# Side-chain changes in a nanobody directed at a Streptomyces STAS domain protein

The nanobody (VHH) covers a largely helical surface on a STAS domain-containing protein from an unclassified Streptomyces. The site combines a tryptophan, a neighboring hydrophobic patch and several charged side chains. All structures and binding outcomes described here are computed predictions rather than measurements.

Target sequence: MTYSEAAPVARESGAGRSGARSPSRATASDPAQMMVVEYEHHGVWVVAAHGACDLQSVAGLEEALTTAVWRHPKVVLDASGISFADSSLLNVLIMAHRAGALRLAAPRPQLQRLLGLTGLDAVLYVRATVEEAAVC

Starting binder sequence: EVQLVESGGGLVQPGGSLRLSCAASDYLYSFYAMGWYRQAPGKGREFVAAIFRGGRIDYADSVKGRFTISRDNSKNTVYLQMNSLRAEDTAVYYCAAGPRGSLFLKYWGQGTQVTVSS

This is the structural model for those sequences.
Amino acid sequence: MTYSEAAPVARESGAGRSGARSPSRATASDPAQMMVVEYEHHGVWVVAAHGACDLQSVAGLEEALTTAVWRHPKVVLDASGISFADSSLLNVLIMAHRAGALRLAAPRPQLQRLLGLTGLDAVLYVRATVEEAAVC
Amino acid sequence: EVQLVESGGGLVQPGGSLRLSCAASDYLYSFYAMGWYRQAPGKGREFVAAIFRGGRIDYADSVKGRFTISRDNSKNTVYLQMNSLRAEDTAVYYCAAGPRGSLFLKYWGQGTQVTVSS
Repeated sequence: MTYSEAAPVARESGAGRSGARSPSRATASDPAQMMVVEYEHHGVWVVAAHGACDLQSVAGLEEALTTAVWRHPKVVLDASGISFADSSLLNVLIMAHRAGALRLAAPRPQLQRLLGLTGLDAVLYVRATVEEAAVC
Repeated sequence: EVQLVESGGGLVQPGGSLRLSCAASDYLYSFYAMGWYRQAPGKGREFVAAIFRGGRIDYADSVKGRFTISRDNSKNTVYLQMNSLRAEDTAVYYCAAGPRGSLFLKYWGQGTQVTVSS
């Protein structure tokens, strides 16, 4: 597990935090939680999500993104660690887009296909890298 | 549709205290989050504090330990208790509220002036 260079953030079930968390990823019998890591990159706050994003796991990411956009003027969602996504993530992306807050970077092929099937790839600002998304 | 009305601003000496209030005019809305931003002359609007549904609170580092945010959900009202005020806290303070169903959208109040001056 690697954290941002700004501050080590340890944890956990789902929410990014200034002084964050992480307990339950150690046991194989627990469902994997989506892990969210946050850091600053060249004046932009990055929310990096890892794991599968579905109805049971999306709440932590949504909370982290909401907090970040309240606290920081520029926020990028780094999707390079999202191995699976369904409509629960798309709903978050649509809401953020309608509010003018969405900058999406580096979706993996599964998420990219989902964006294409729904037509959201023609609507959302999607870039291949965090650096490219940050200049939007 | 929804209006946010701030009150409690004023002139105070360094080290003093003020309590800001912000109430929604149309009580029928349920807000996921309420909070405060401020804007000093010639600067951009900056985050001060927010309280989210479920009670989670976040503060800007510059005010942590001096300011306390609280919320009365029965009145759709958020408060900011500001202690140990400093000249750099001088700004127009804006209330913000995030409605349920649009977590990233914010409604804004018109602002209340806080001036910290000897």

Residues are numbered sequentially along each chain, not by an antibody scheme. In the starting model, binder A33, Y37, F47, A50, F52, A96 and K106 surround target W70. Binder F104 lies on the hydrophobic patch, while binder R56 and D58 pair with target E63 and R71, respectively. Each trial alters the best design so far, called the template, and is compared with it.

## Trial 1: Y32→N

Binder Y32, in CDR1, rests against target T66. Changing it to asparagine is predicted to impair binding severely, and the template is kept. The variant has no reliable placement on the target, possibly because a short amide cannot replace the ring's broad packing surface.

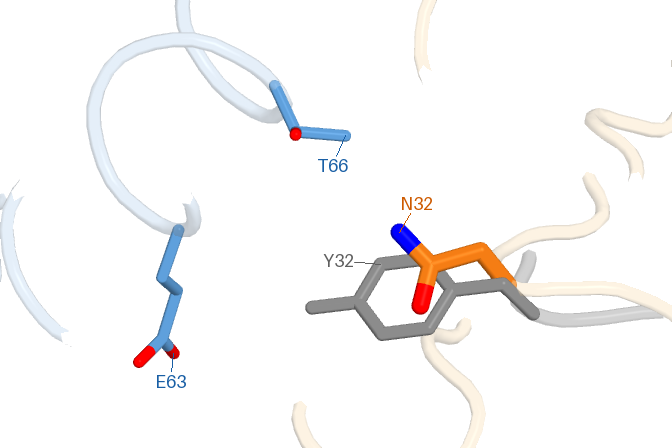
Y32→N, laid onto the template's pose, with the old side chain in gray, the new one in orange and target E63 and T66 in blue. Dashes in these pictures mark polar contacts in a single prediction; the discussion ignores those that don't recur across predictions.

## Trial 2: R56→N, D58→N and F104→M

Asparagines replace binder R56 and D58, the CDR2 salt-bridge partners of target E63 and R71. Methionine replaces F104 in CDR3, which covers target L65, T66, V69, V92, M95 and A96. The combination greatly underperforms in silico and is dropped. Its bound arrangement is uncertain, and the loss of the charges cannot be separated from the loss of the ring.

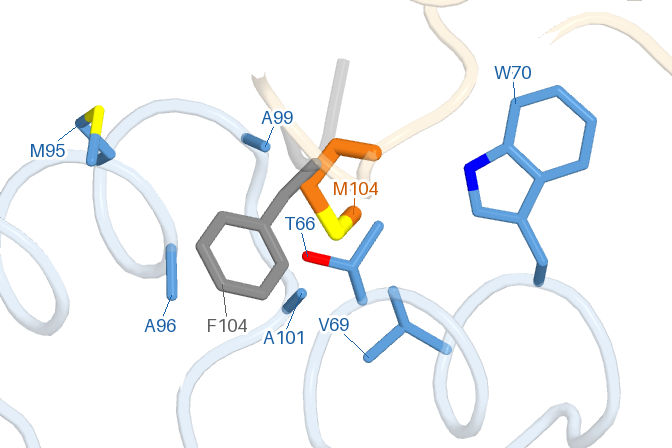
F104→M, laid onto the template's pose, with target residues including T66, V69, M95 and A96.

## Trial 3: R56→K

Lysine replaces binder R56, which forms a salt bridge with target E63 and a hydrogen bond with target T67. Predicted binding is essentially unchanged, and the template keeps arginine. The lysine only grazes target T67, which suggests that arginine's specific polar contacts are dispensable when another long, positive side chain takes its place.

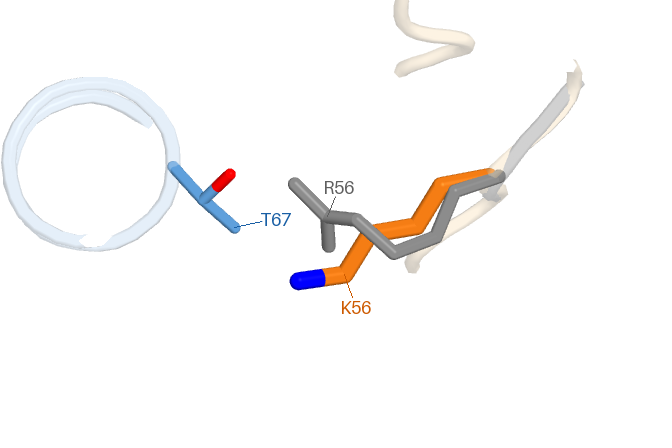
R56→K beside target T67, with the template laid onto the new pose.

## Trial 4: F104→Y

This change adds a hydroxyl to binder F104, whose ring sits among target L65, V69, V92 and M95. It is expected to hurt binding badly and is not kept. No dependable complex emerges. A likely reason is that this nonpolar patch offers the hydroxyl too little room or no hydrogen bond to repay its removal from water.

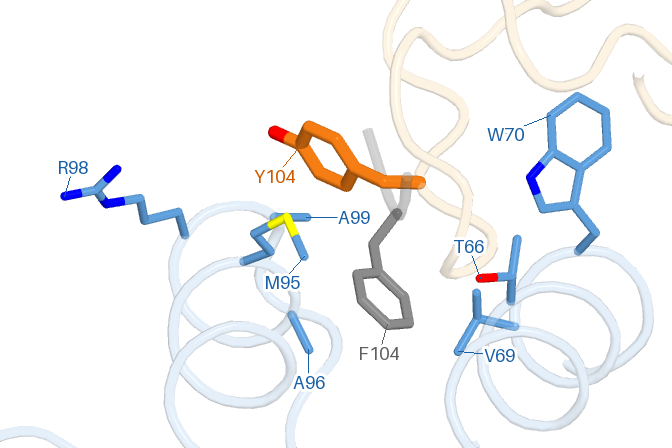
F104→Y, laid onto the template's pose, with target residues including V69, M95, A96 and A99.

## Trial 5: K106→I

Binder K106, in CDR3, lies against target W70. Isoleucine here is predicted to diminish binding, so lysine stays. The new contacts cannot be assigned with confidence, but lysine's long, flexible stem may follow the indole ring better than a shorter, branched side chain can.

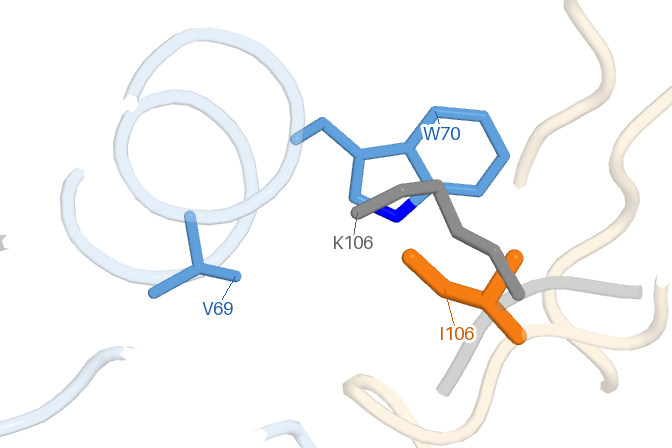
K106→I near target V69 and W70.

## Trial 6: A33→V

Valine replaces binder A33, a CDR1 residue whose methyl group meets target W70. The variant underperforms in silico and is set aside. Its position on the target is unresolved; the extra methyl groups may crowd the space that the tryptophan occupies.

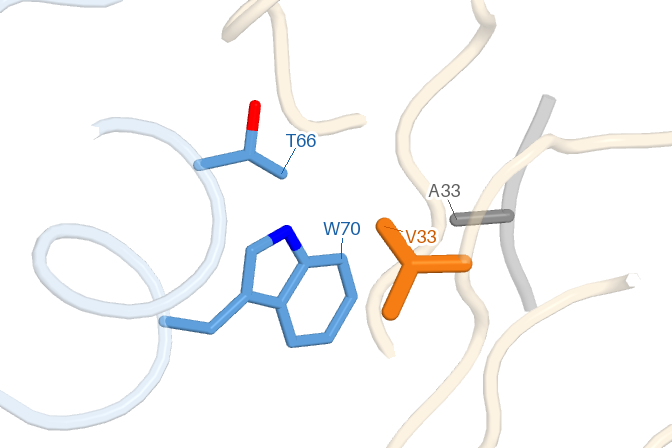
A33→V with target T66 and W70.

## Trial 7: Y32→Q, R56→Y and A96→I

These changes affect binder Y32, which touches target T66, binder R56, which engages target E63 and T67, and binder A96, which adjoins target W70. Together they are predicted to diminish binding sharply, and none is retained. No trustworthy pose results. Lost aromatic packing, lost charge and crowding of the tryptophan could each contribute.

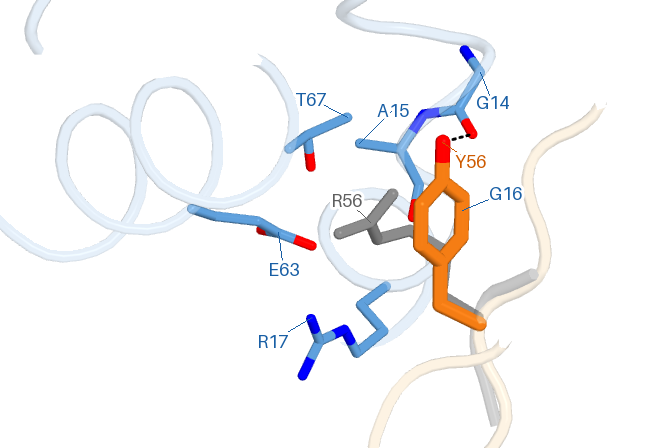
R56→Y with target E63, T67 and the stretch from G14 to R17.

## Trial 8: A33→S

Serine adds a hydroxyl to binder A33, next to target W70. The variant performs on a par with the template in silico, and alanine is retained. Serine still contacts the tryptophan, probably because it is nearly as small. Elsewhere, binder Y32 leaves target T66 and binder D61 loses its salt bridge to target R71, with no evident net cost.

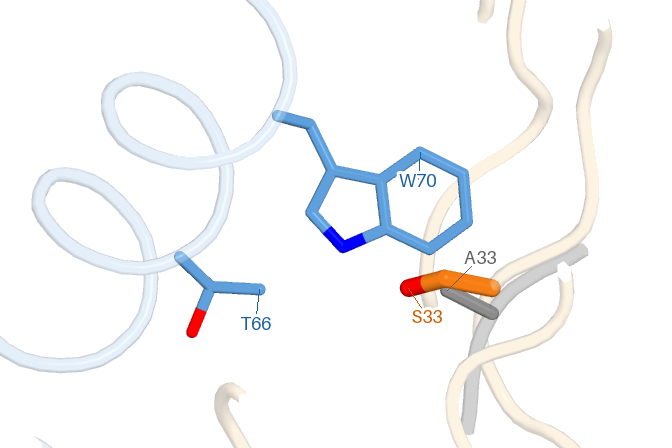
A33→S with target T66 and W70.

## Trial 9: R56→G

Glycine removes the side chain of binder R56, which reaches target E63 and T67. The change is predicted to impair binding greatly and is discarded. The binder no longer settles into a clear orientation. Since lysine is tolerated without the salt bridge, the cause may be the absence of a long, positive side chain or added flexibility in CDR2.

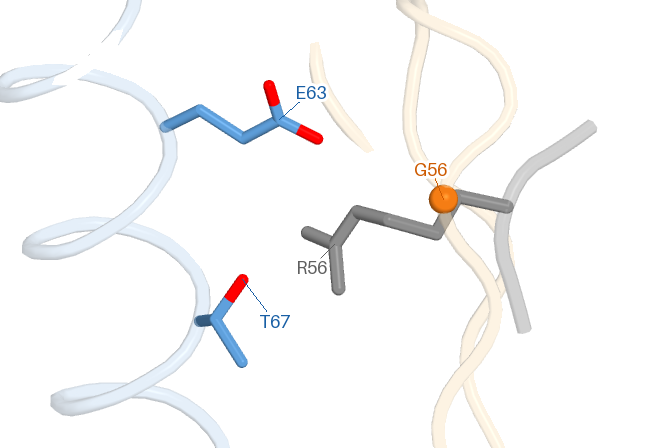
R56→G near target E63 and T67.

## Trial 10: A96→G, G101→I and L105→V

In CDR3, binder A96 contacts target W70, while binder G101 and L105 lightly brush target M95 and A99, respectively. Changing all three is expected to hurt binding considerably, so the template stands. The modelled complex is too uncertain to interpret. Moving a glycine and adding β-branched residues might reshape the loop, but no single change can be blamed.

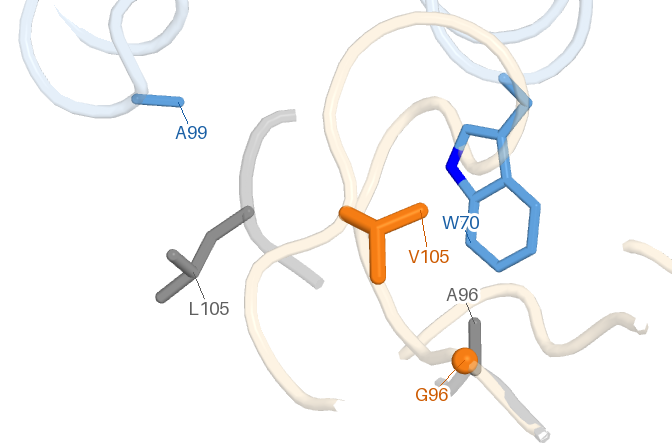
L105→V and A96→G, laid onto the template's pose, with target W70 and A99.

## Trial 11: F31→L, A33→S and S102→P

Binder F31 and S102 have no persistent contact with the target, whereas binder A33 meets target W70. The triple variant underperforms in silico and is not carried forward. It lacks a well-defined pose. Because A33→S alone is neutral, the cost probably comes from the other changes or from the combination, perhaps through loop shape.

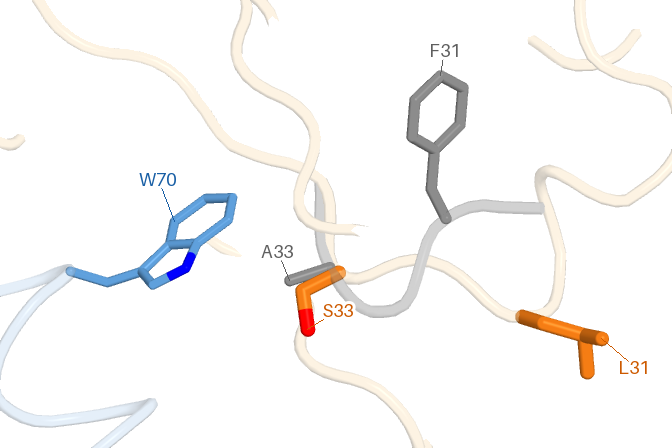
A33→S and F31→L with target W70.

## Trial 12: F52→Y

Tyrosine replaces binder F52, a CDR2 residue that spans target T67 and W70. The change is predicted to impair binding, and phenylalanine stays. The tyrosine keeps the contact with target T67 but loses W70, and binder R56 no longer rests against target E63. Accommodating the hydroxyl may draw the ring away from the tryptophan.

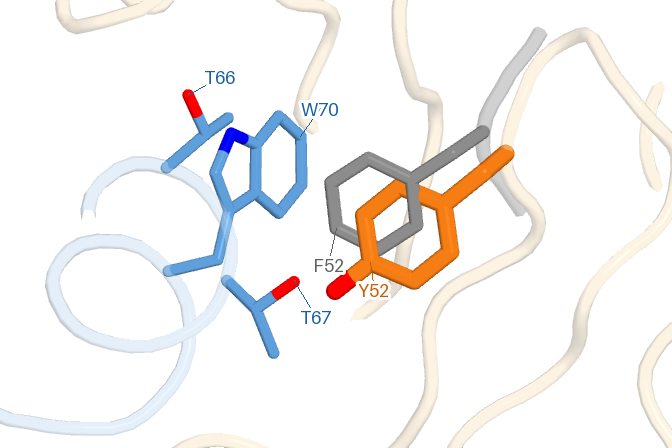
F52→Y with target T66, T67 and W70.

## Trial 13: A33→F

A phenyl ring is added to binder A33, where it faces target W70. This variant underperforms by a wide margin in silico and is dropped. No convincing bound geometry is found. With serine tolerated, valine unfavorable and phenylalanine more so, the position appears to be limited by size.

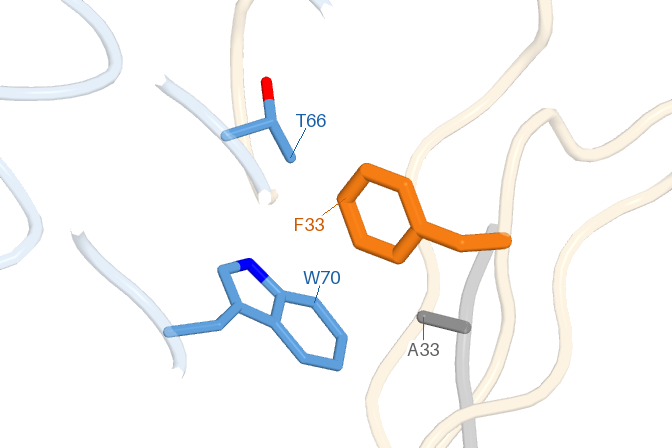
A33→F with target T66 and W70.

## Trial 14: L103→P

Binder L103, in CDR3, leans on target E62. Proline here is predicted to boost binding substantially, and the variant becomes the template. The proline makes only glancing contact with target E62, T66, W70 and M95, which hardly explains the gain. Its ring restricts the backbone and may hold CDR3 in a shape suited to the site.

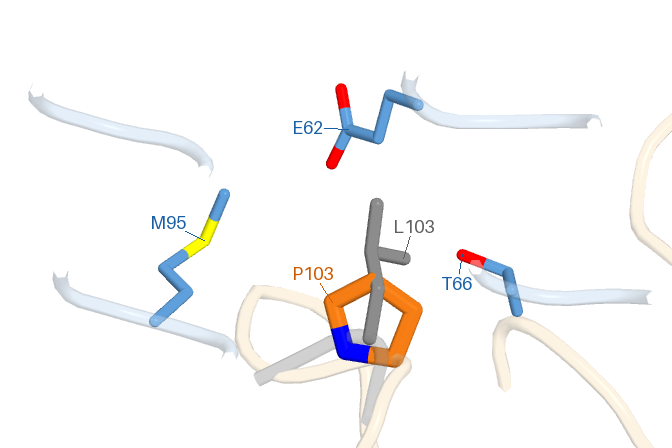
L103→P with target E62, T66 and M95.

## Trial 15: S102→V

Valine replaces binder S102, which precedes the new proline and has no lasting contact with the target. The change is expected to hurt binding and is not adopted. Valine likewise finds no consistent partner, yet the binder shifts on the target. Any effect is probably indirect and may depend on the surrounding loop.

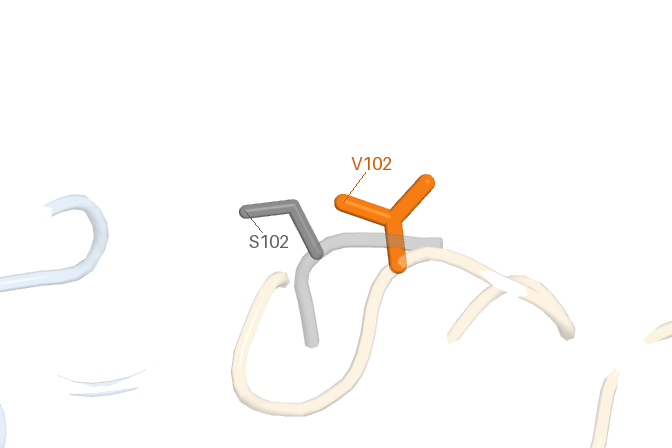
S102→V, with no target residue near enough to be drawn.

## Trial 16: L105→I

Binder L105, which just reaches target A99, is exchanged for its isomer isoleucine. The change is predicted to diminish binding steeply, so leucine remains. The pose moves, bringing binder I105 against target W70 and binder P103 against target T66. Meanwhile binder Y32, F52 and K106 lose their contacts with target T66, T67 and W70, respectively. Branching nearer the backbone seems to disturb packing well beyond this residue.

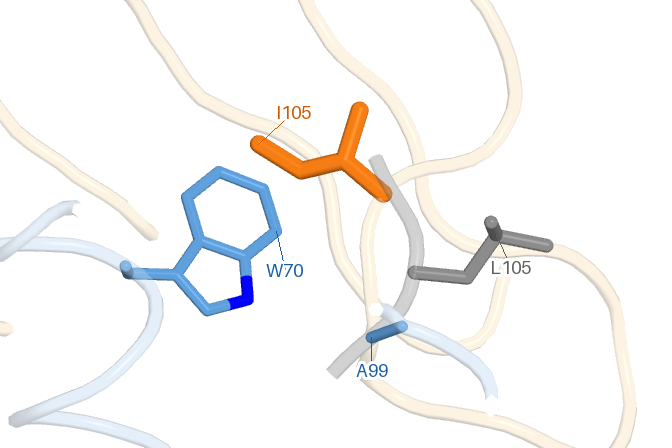
L105→I with target W70 and A99.

## Trial 17: D58→E

Glutamate lengthens binder D58, which lies against target R71 and forms a salt bridge with it. The change is predicted to improve binding and joins P103 in the template. Binder E58 preserves the salt bridge while its packing moves to target T67. The extra methylene plausibly lets it rest on the helix and still reach the positive charge.

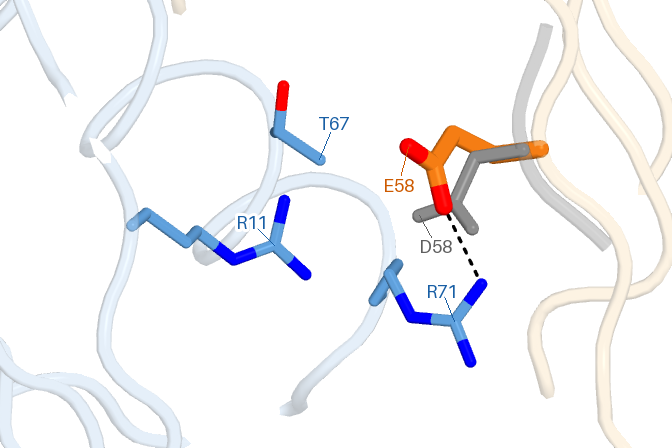
D58→E with target R11, T67 and R71.

## Trial 18: G98→Q, S102→V and P103→L

In the current template, binder G98 and S102 skim target W70 and M95, respectively. Binder P103 now sits against target E62 and T66, and its backbone forms a hydrogen bond with target W70. The variant with glutamine, valine and the original leucine at these positions outperforms the template in silico and replaces it.

Binder Q98 both lies against target W70 and hydrogen-bonds to it, while binder V102 has no stable contact. Binder L103 reaches target E62, V92 and M95, and binder F104 extends to target A101 and L102. Closer enclosure of the tryptophan and wider hydrophobic coverage may explain the gain, although no change is isolated. Valine at 102 and leucine at 103 each fare worse in earlier backgrounds, so their effects may depend on their neighbors or be outweighed here.

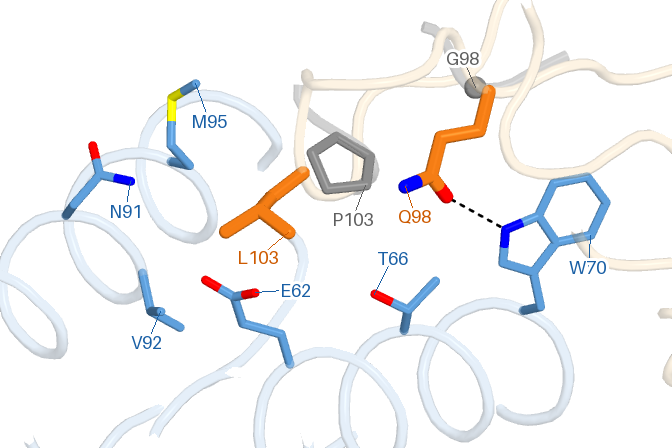
P103→L and G98→Q with target residues including E62, W70, V92 and M95.

## The resulting design: D58→E, G98→Q and S102→V

The best design overall is that of trial 18, which greatly outperforms the starting binder in silico and has a confidently predicted interface. It carries D58→E, G98→Q and S102→V, with position 103 back at leucine.

Final binder sequence: EVQLVESGGGLVQPGGSLRLSCAASDYLYSFYAMGWYRQAPGKGREFVAAIFRGGRIEYADSVKGRFTISRDNSKNTVYLQMNSLRAEDTAVYYCAAQPRGVLFLKYWGQGTQVTVSS

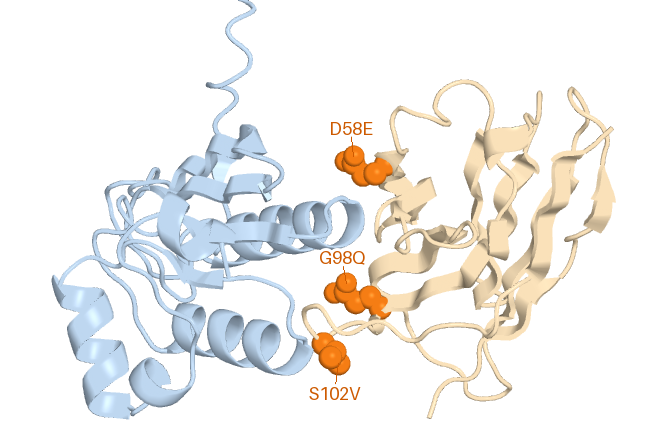
The whole final complex, with the target in pale blue, the binder in pale orange and the side chains that differ from the start as orange spheres.

## What this target wants from a binder

The predictions favor a close-fitting enclosure for target W70. Binder Y37, F47 and F52 supply aromatic walls, A33, A50 and A96 leave room for the ring, and K106 lies alongside it. Binder Q98 adds a hydrogen bond, though it is tested only in combination. Binder position 33 does best with a small residue, alanine or serine, while 52 prefers phenylalanine to tyrosine and 106 prefers lysine to isoleucine.

Over the patch formed by target L65, V69, V92 and M95, the models favor phenylalanine at binder 104, with leucine at 105. Position 103 can be proline or leucine, depending on the rest of CDR3. Nearby, binder Y32 provides a ring to cover target T66. At the polar edge, the favored residues are glutamate at binder 58, facing target R71, and arginine or lysine at binder 56, near target T67.

The predictions argue against bulk at binder position 33, a hydroxyl on the ring at 52 or 104, asparagine at 32, glycine at 56, and β-branched side chains at 105 or 106.